The surface that this antibody covers on the bacterial glycine cleavage system H protein is built mainly from beta strands and their connecting loops, with helices along one side. It mixes exposed tyrosines and small nonpolar side chains with scattered charges. The binder is an Fv, the paired variable domains of a heavy and a light chain.

Target: MSNVPADLRYAKSHEWLKLEADGTATIGITDYAQSSLGDITYVQLPKVGAALKAGETFGVVESVKAASDLYAPAGGTVVAVNAELDSAPDAVNRAPYAEGWMLKLKLANPADANALLNAADYGKLLG

Starting antibody: VH: EVQLVQSGAEVKKPGASVKVSCKASGFTFTAPTVHWVRQRPGQGLEWIGWIITDNGRTMFDPKFQGKARITVDASISTAYLELSRLRSDDTAVYYCSRNSGDYWGQGTLVTVSS VL: AVVMTQTPLSLPVTLGQPASISCKSSQSYSPLNLEIEFNWFQQRPGQSPKRLIYLADDRDSGVPDRFSGSGSGTDFTLKISRVEAEDLGVYYCWQKVEGLPTFGQGTKLEIK

Structure prediction before any mutation:
């Protein structure tokens, strides 16, 4: 069974969000998502300063067999991206909730994180 | 404010090539993928191919493999579709779109006639 | 190769009445399968296509709430609760499977 940390929020499209005290959020894909995609060979992320709406495609992840869109779980401005994924995209496979993080947003409305699935509801989606 | 602006209509002879452009405006060209779609007169939409804008990797519908070429010039926020060995049944409107269709260009009519 | 079958191909409607469009795919969709996406597009006469629904049932920004998508597996439905004149045009289902998108044939929505 895939790992679903209890303190994160989740989109039905399998992105996770960690809300920080200052209203910023860290975003990546779940352990379920990286396992389902297989070996990740490339990740395209937005530029710092990009404005995103909730549900907007913010990037793409490429595995050996396909490219999949990455959806923003909440709206905000990109304040950081994980540059290590340029040379080591397999960090997403090895540590999806740690070194495999993808971007950090300054949320337009931090309360929007409450609309996301909690770990129990996301786990229920996975069956 | 996000817009995809395509090059103007083209008239070509059979056997020629055409290069259609799709320029992003109102934002930096940060879309992860650009898709090209064809619509022949009175017919539905046909997907041609996509490109990952950062690394230039492409995928095509098999019937366009070897016929279509997709490229990006990130310095001017522009994607291109090049079609070779044009036939009269390549007469169509050609659309670019961002990602899985969240924004579309206005279309470019390519007419192939002898 | 994925086969997308829309029914009906032509749908005459009366303004103010509901409309329903079906799409059947040869490939099963599930939100658990990240290699598969399903969308609905609208094309008004003389215009570019516009995405209405993504991920089977999420309305795109600015899409009126009279539009709804539903379905899973192989059977999908686009519903318009009350048809307005601006809704006339052709509707396409669309599925991406392992990076390869396919459109349905289209359903033309037209006044009876």
């Amino acid at each position: 069974m895939s790992n679903v940390p209890a303190d994160l929020r989740y989109a039905k499209s399998h992105e996770w969000l960690k809300l920080e005290a200052d209203g910023t959020a860290t975003i990546g894909i779940t352990d379920y998502a990286q396992s389902s995609l297989g070996d990740i060979t490339y990740v395209q992320l937005p530029k710092v300063g990009a404005a995103l709406k909730a549900g907007e495609t913010f990037g793409v992840v490429e595995s050996v067999k396909a490219a999949s869109d990455l959806y923003a779980p909440a709206g905000g401005t990109v304040v950081a991206v994980n540059a290590e994924l340029d040379s080591a995209p397999d960090a997403v496979n090895r540590a999806p909730y740690a070194e495999g993080w993808m971007l950090k947003l300054k949320l337009a409305n931090p309360a929007d994180a409450n609309a996301l699935l909690n770990a129990a509801d996301y786990g229920k989606l996975l069956g | 404010e996000v817009q995809l602006v395509q090059s103007g209509a083209e008239v070509k002879k059979p056997g020629a090539s055409v290069k259609v452009s799709c320029k992003a405006s109102g934002f930096t060209f940060t879309a992860p993928t650009v898709h090209w779609v064809r619509q022949r007169p009175g017919q539905g939409l046909e997907w041609i191919g996509w490109i990952i804008t950062d690394n230039g990797r492409t995928m095509f519908d098999p019937k366009f493999q070897g016929k279509a070429r997709i490229t990006v010039d990130a310095s001017i926020s522009t994607a291109y579709l090049e079609l070779s060995r044009l036939r009269s049944d390549d007469t169509a409107v050609y659309y670019c779109s961002r990602n899985s269709g969240d924004y579309w260009g206005q279309g470019t009519l390519v007419t192939v006639s002898s | 190769a994925v086969v997308m079958t829309q029914t009906p191909l032509s749908l005459p409607v009366t303004l103010g009445q509901p409309a329903s469009i079906s799409c059947k795919s040869s490939q099963s969709y599930s939100p658990l399968n990240l290699e598969i996406e399903f969308n609905w597009f609208q094309q008004r006469p003389g215009q570019s296509p516009k995405r209405l629904i993504y991920l089977a049932d999420d309305r795109d920004s600015g899409v009126p709430d009279r539009f709804s998508g539903s379905g899973s597996g192989t059977d999908f439905t686009l519903k318009i609760s009350r048809v307005e004149a601006e809704d006339l045009g052709v509707y396409y289902c669309w599925q991406k499977v392992e990076g390869l998108p396919t459109f349905g044939q289209g359903t033309k929505l037209e006044i009876k």

Numbering runs sequentially along each chain and follows no antibody scheme. Antibody residues are marked heavy or light, and all others belong to the target. Every structure and binding effect here comes from calculation, and none from experiment. Each mutant is made from, and compared with, the best design so far, called the baseline.

The first mutant changes heavy Asp102 to Glu and light Leu34 to Pro. The aspartate, in CDR-H3, has no steady contact. The leucine, in CDR-L1, lies against His14, Tyr32, Ala33 and Leu37 and makes a backbone hydrogen bond to Ser68. Predicted binding is stronger, and this mutant becomes the baseline. The longer glutamate reaches Thr57 and hydrogen bonds to it, despite the like charge of nearby Glu56, while the proline settles against Ser36 and Leu37. Either the added reach or a stiffer loop could be responsible.

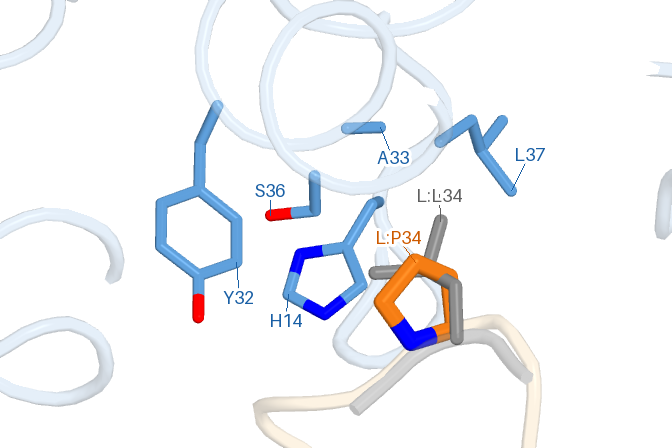
Light Leu34 to Pro near His14, Tyr32, Ala33, Ser36 and Leu37, with the old side chain gray, the new one orange and target residues blue. In every panel, a dashed line is a polar contact in that particular model; the description keeps to bonds found in a majority of the models.

Next come light Tyr54 to Phe and light Leu55 to Ser. Both original residues rest on Tyr71; the tyrosine also touches Gly55, and the leucine meets Lys12. The modelled interaction gets weaker, so the baseline stands. The phenylalanine keeps only Gly55, and the serine just grazes Lys12. Leaving the ring of Tyr71 less covered is a likely cost.

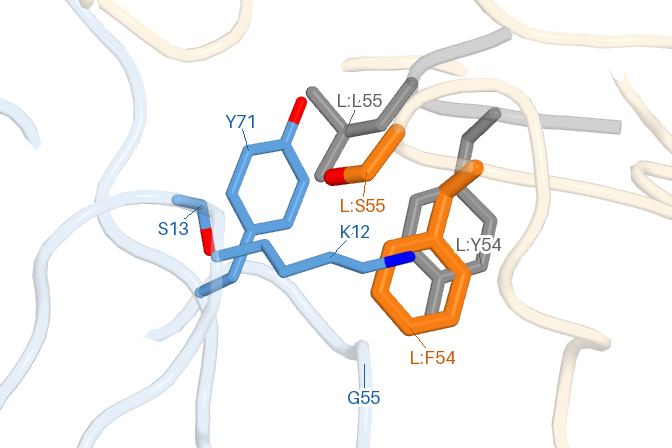
Light Tyr54 to Phe and Leu55 to Ser, with Lys12, Ser13, Gly55 and Tyr71.

In CDR-H3, heavy Arg98 forms a salt bridge with Glu56 and heavy Ser100 hydrogen bonds to Asp69. A mutant takes Arg98 to Lys and Ser100 to Met. Predicted affinity holds about level, and neither mutation is kept. Lysine preserves the salt bridge, while methionine finds no lasting partner, which suggests that the serine's bond is dispensable.

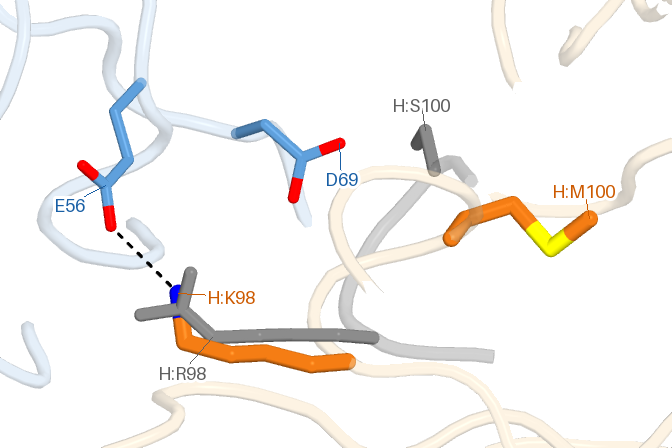
Heavy Arg98 to Lys and Ser100 to Met, with Glu56 and Asp69.

Heavy Pro32 to Gly and heavy Ile52 to Gly remove side chains that lie on Gly59 and Val60, respectively. Predicted affinity falls, and the mutant is set aside. The first glycine only brushes Gln44, and the second has no steady contact. Neighbours shift too, with heavy Trp50 leaving Ala67. Lost nonpolar surface and looser loops are both plausible causes.

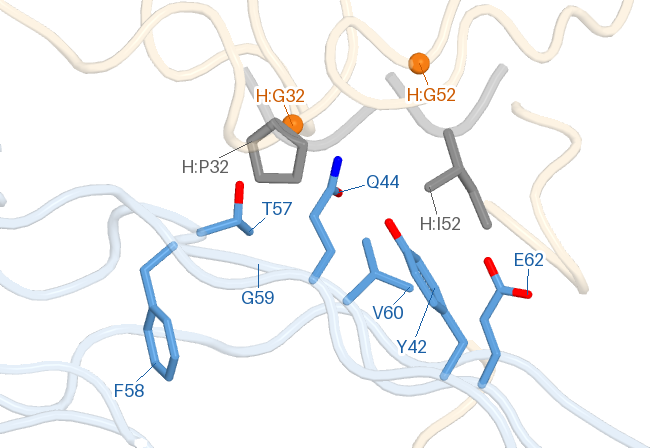
Heavy Pro32 to Gly and Ile52 to Gly, with Tyr42, Gln44, Gly59, Val60 and Glu62.

The next mutations, heavy Thr28 to Asp and heavy Phe29 to Leu, alter CDR-H1 residues that only skim the target, around Ala50, Ala51, Leu52 and Glu56. The pair is predicted to be harmless but brings no gain, so the baseline stays. Neither new residue makes a steady contact, and there was probably little to lose.

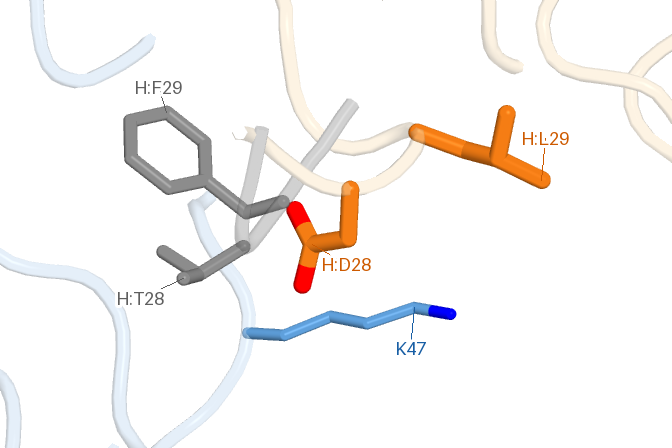
Heavy Thr28 to Asp and Phe29 to Leu near Lys47, with the old binder laid onto the new pose.

Heavy Asp54, in CDR-H2, lies against Tyr42 and Gln44, hydrogen bonding to the first and, through backbone, to the second. A single mutation takes Asp54 to Gly. Predicted binding is stronger, giving a new baseline. The backbone bond to Gln44 survives, and heavy Ile52 now reaches Tyr42. Glycine may let the loop fit more closely while avoiding the cost of stripping water from a carboxylate. A side chain can make a hydrogen bond and still be a net burden.

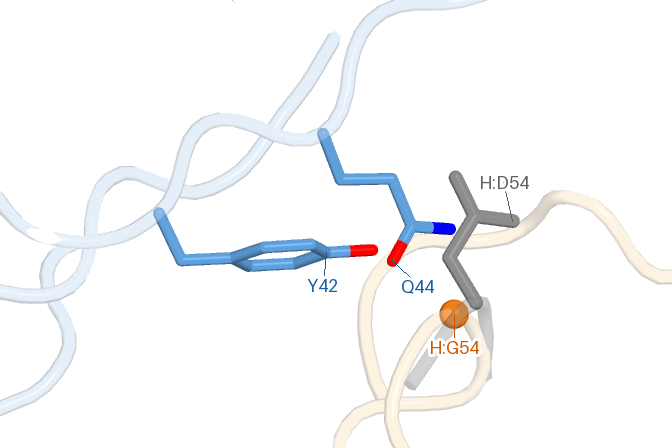
Heavy Asp54 to Gly, with Tyr42 and Gln44.

The following mutant combines heavy Ile52 to Asn, at that contact with Tyr42, and light Tyr54 to Leu, beside Gly55 and Tyr71. The modelled interaction gets much weaker, and both are dropped. The leucine keeps Tyr71 alone. The asparagine hydrogen bonds to Gln44, but heavy Gly54 loses its bond to that residue, heavy Asn55 its bond to Glu62, and heavy Trp50 its contact with Ala67. A polar group at heavy 52 may unsettle CDR-H2, though the light mutation could share the blame.

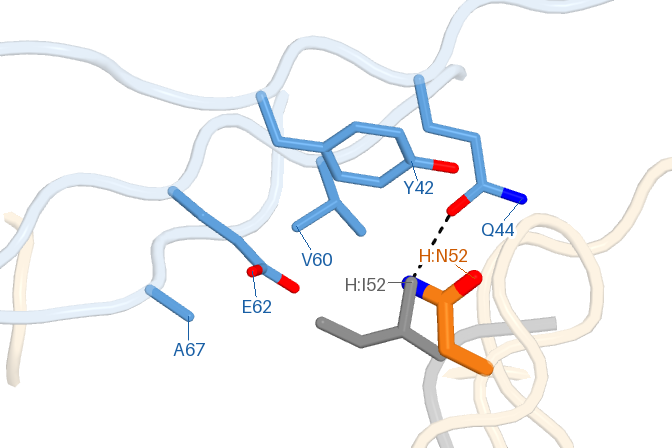
Heavy Ile52 to Asn, with Tyr42, Gln44, Val60, Glu62 and Ala67.

Heavy Pro32 to His is tried with heavy Asn99 to Ser. The proline sits on Gly59 and Val60, and the asparagine touches Thr57. Predicted affinity rises, and the baseline takes both mutations. Each new residue hydrogen bonds to Thr57. The histidine also lies against Phe58 and makes a backbone bond to Gln44, while heavy Thr28 engages Pro46 and Lys47. Better polar pairing around Thr57 probably helps, though the two contributions cannot be separated.

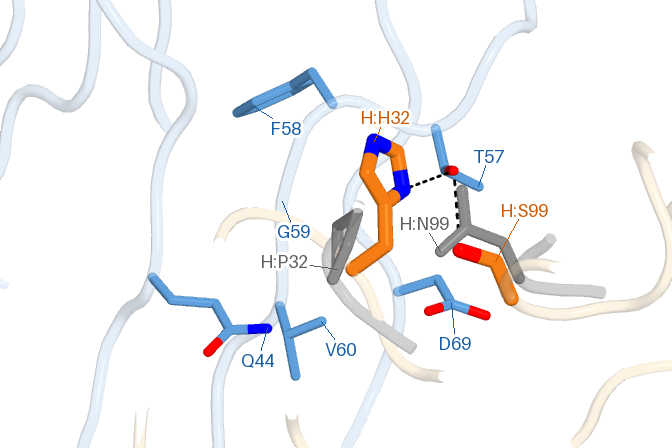
Heavy Pro32 to His and Asn99 to Ser, with Gln44, Thr57, Phe58, Gly59 and Val60.

Two charges are replaced in heavy Arg57 to Pro and light Glu37 to Trp. The arginine forms a salt bridge with Glu62. The glutamate hydrogen bonds to Tyr71 but sits near the like charge of Asp69. This combination is predicted to be harmful and is not adopted. Tryptophan removes the repulsion and rests on Ser13 and Tyr71, but proline hardly reaches Glu62, and backbone bonds from heavy His32 and Gly54 are lost. The missing salt bridge and the proline's constraint on the loop may outweigh any relief.

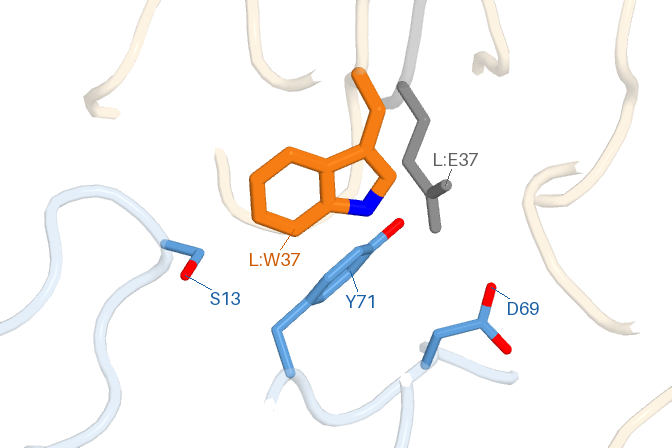
Light Glu37 to Trp, with Ser13, Asp69 and Tyr71.

Heavy Gly54 now makes backbone hydrogen bonds to Tyr42 and Gln44, and the next mutant changes Gly54 to His. Predicted affinity falls sharply, so glycine stays. The histidine touches both residues and bonds to Glu62, yet the backbone bonds disappear, as does the one from heavy His32 to Gln44. Since glycine outperforms both aspartate and histidine, this position seems to need close backbone approach or a conformation that glycine adopts easily.

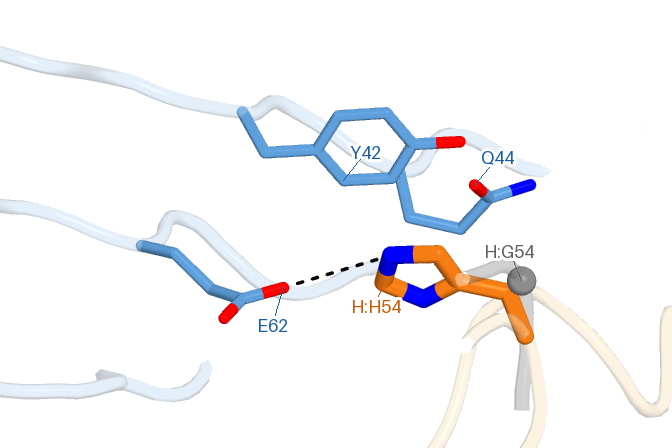
Heavy Gly54 to His, with Tyr42, Gln44 and Glu62.

Heavy Thr28 to Trp is paired with heavy Ile52 to Lys. The threonine lies on Pro46 and Lys47, bonding to the latter's backbone, and the isoleucine lies on Tyr42 and Glu62. Predicted binding is far weaker, and the baseline is retained. Tryptophan keeps the packing without the bond, and lysine forms a salt bridge with Glu62, but heavy His32 and Trp50 both lose contacts. The ring may be too bulky, or the charge a poor substitute for nonpolar packing.

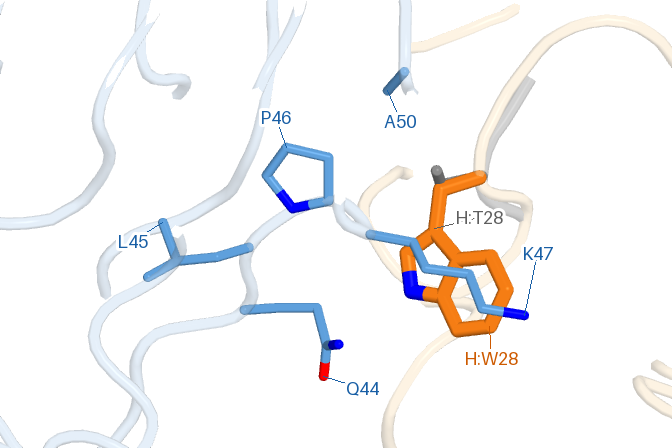
Heavy Thr28 to Trp, with Gln44, Leu45, Pro46, Lys47 and Ala50.

Another mutant takes heavy Ile52 to Leu and heavy Asn55 to Arg. Both original residues meet Tyr42 and Glu62, the asparagine hydrogen bonding to the glutamate. The modelled interaction stays much the same, and the pair is not kept. Leucine shifts onto Gln44 and Val60, while arginine forms a salt bridge with Glu62. Of the mutants at heavy 52, only this one keeps a branched nonpolar side chain and only this one avoids a loss, which hints at a preference, although each carries a second mutation.

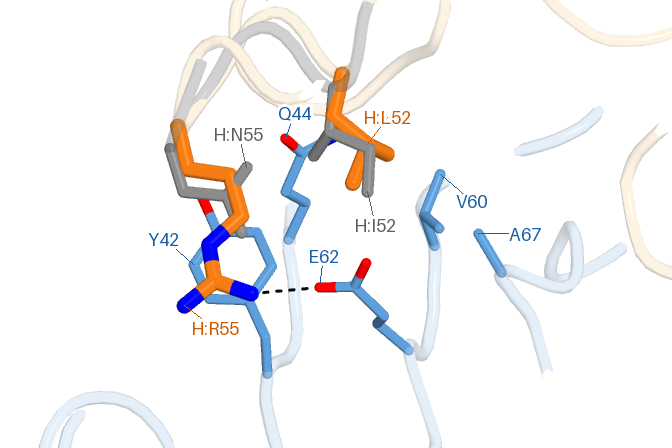
Heavy Ile52 to Leu and Asn55 to Arg, with Tyr42, Gln44, Val60 and Glu62.

Heavy Asn55 to Arg is then made alone, at the same contacts with Tyr42 and Glu62. Predicted affinity is essentially unchanged, and asparagine remains. Arginine again touches Tyr42 and pairs with Glu62. Heavy Arg57 already offers that glutamate a positive charge, so another may add little.

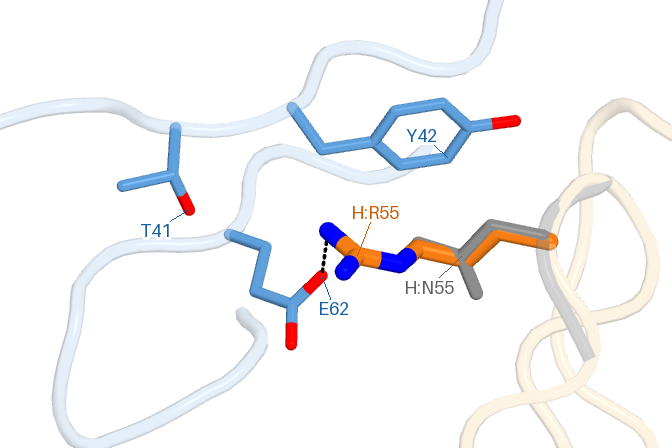
Heavy Asn55 to Arg, with Thr41, Tyr42 and Glu62.

Light Leu32 to Tyr alters a residue that nestles against the target's Tyr32, Leu125 and Leu126, with a backbone bond to that tyrosine. The mutation is predicted to be neutral and is left behind. The new residue keeps Leu125 and makes a backbone bond to His14, while light Pro31 loses its own bond to His14. The loop appears to exchange contacts of similar worth.

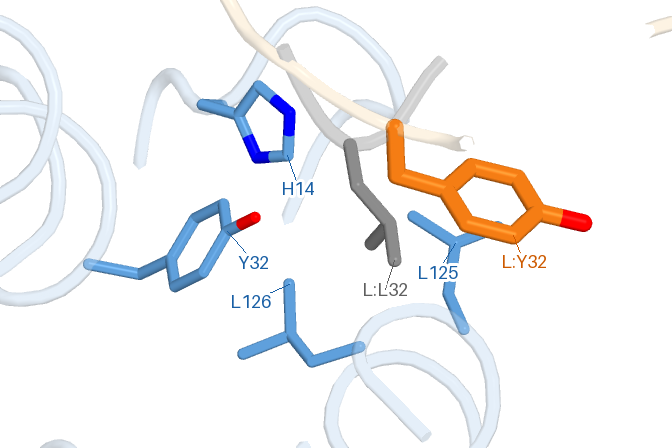
Light Leu32 to Tyr, with the target's His14, Tyr32, Leu125 and Leu126.

Light Glu35 lies against Leu37 and Lys65, and light Gly99, in CDR-L3, just brushes Ala66 and Ala67. The mutations are Glu35 to Ala and Gly99 to Ile. The modelled interaction gets stronger, and this becomes the baseline. Isoleucine rests on Ala66, and alanine makes only faint contacts. Light Pro34 gains a backbone bond to Ser68 and light Leu55 touches Tyr71, though light Lys96 loses a salt bridge with Asp69. Covering Ala66 may help, as may removing a charge beside nonpolar Leu37.

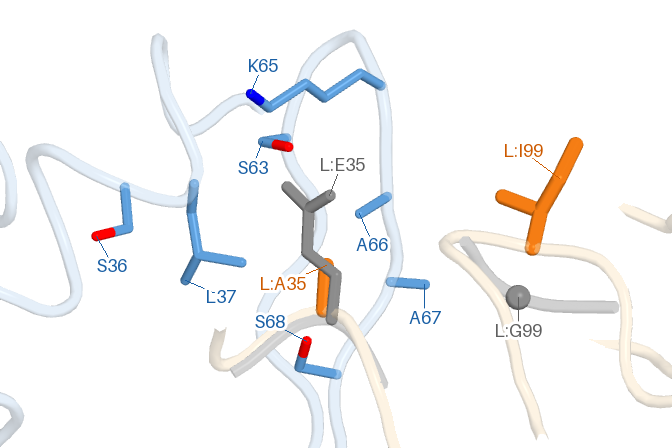
Light Glu35 to Ala and Gly99 to Ile, with Leu37, Lys65, Ala66, Ala67 and Ser68.

Heavy Glu102 to Asp restores the starting residue, shortening a side chain that hydrogen bonds to Thr57. Predicted binding is about as strong as before, and glutamate stays. Aspartate scarcely reaches Thr57, while heavy Ser100 rearranges its bonding to Asp69 and gains a bond to Tyr71. The glutamate thus seems to matter little here. This points toward light Pro34 as the source of the first gain, although the background has since changed.

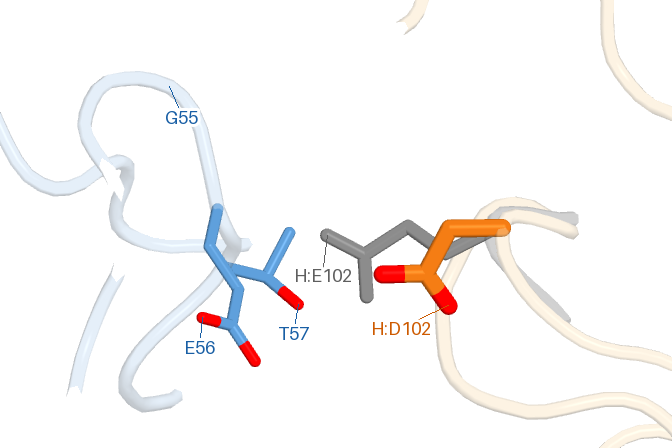
Heavy Glu102 to Asp, with Gly55, Glu56 and Thr57.

Light Pro34 to Tyr is combined with light Ile99 to Asp. The proline touches Ala33, Ser36 and Leu37 and bonds through backbone to Ser68, while the isoleucine rests on Ala66. Predicted affinity hardly moves, and the baseline stands. Tyrosine covers the same residues plus His14, and aspartate keeps Ala66 while bonding to the backbone of Ala67. Light Leu32 and Glu98 lose contacts, so gains and losses may cancel. Neither proline nor isoleucine appears uniquely suited to its site.

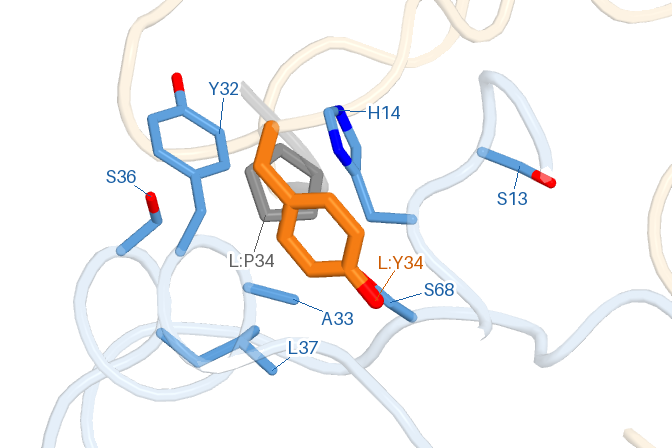
Light Pro34 to Tyr, with His14, Tyr32, Ala33, Ser36, Leu37 and Ser68.

The best design therefore carries heavy Pro32 to His, Asp54 to Gly, Asn99 to Ser and Asp102 to Glu, with light Leu34 to Pro, Glu35 to Ala and Gly99 to Ile. Its predicted binding is far stronger than that of the starting antibody, and its interface is modelled with confidence.

Final antibody: VH: EVQLVQSGAEVKKPGASVKVSCKASGFTFTAHTVHWVRQRPGQGLEWIGWIITGNGRTMFDPKFQGKARITVDASISTAYLELSRLRSDDTAVYYCSRSSGEYWGQGTLVTVSS VL: AVVMTQTPLSLPVTLGQPASISCKSSQSYSPLNPAIEFNWFQQRPGQSPKRLIYLADDRDSGVPDRFSGSGSGTDFTLKISRVEAEDLGVYYCWQKVEILPTFGQGTKLEIK

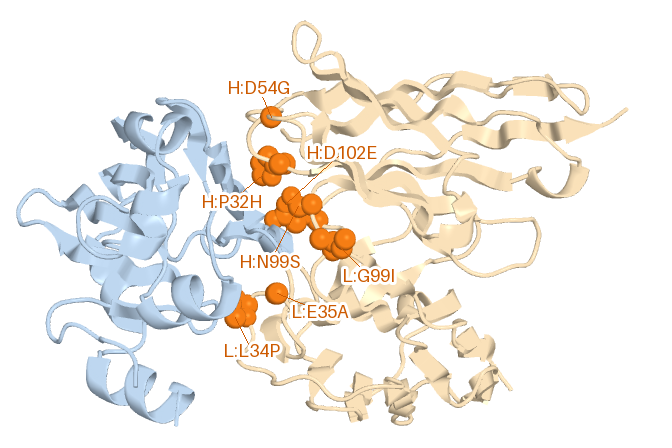
The whole final complex, with the target pale blue, the binder pale orange and side chains that differ from the start as orange spheres.

On this target, the predictions favor a close fit of CDR-H2 against Tyr42, Gln44 and Glu62. The clearest preference is glycine at heavy 54, supported by a branched nonpolar residue at heavy 52, a hydrogen bond donor at heavy 55 and arginine at heavy 57. Around Thr57 they favor histidine at heavy 32 together with serine at heavy 99, and a positive side chain at heavy 98 pairs with Glu56. The best light chain covers Tyr71 with tyrosine and leucine at 54 and 55, meets Lys12 with aspartates at 57 and 58, and combines alanine at 35 with a side chain at 99 that reaches Ala66. Light 32 and 34 accept aliphatic or aromatic residues against the helices.

The predictions argue against bulk at heavy 54 and, less directly, against glycine or polar residues at heavy 52, proline at heavy 57 and uncovering Tyr71. A new hydrogen bond or salt bridge is a poor trade when it comes with the loss of backbone bonds to Gln44 or of the contact between heavy Trp50 and Ala67.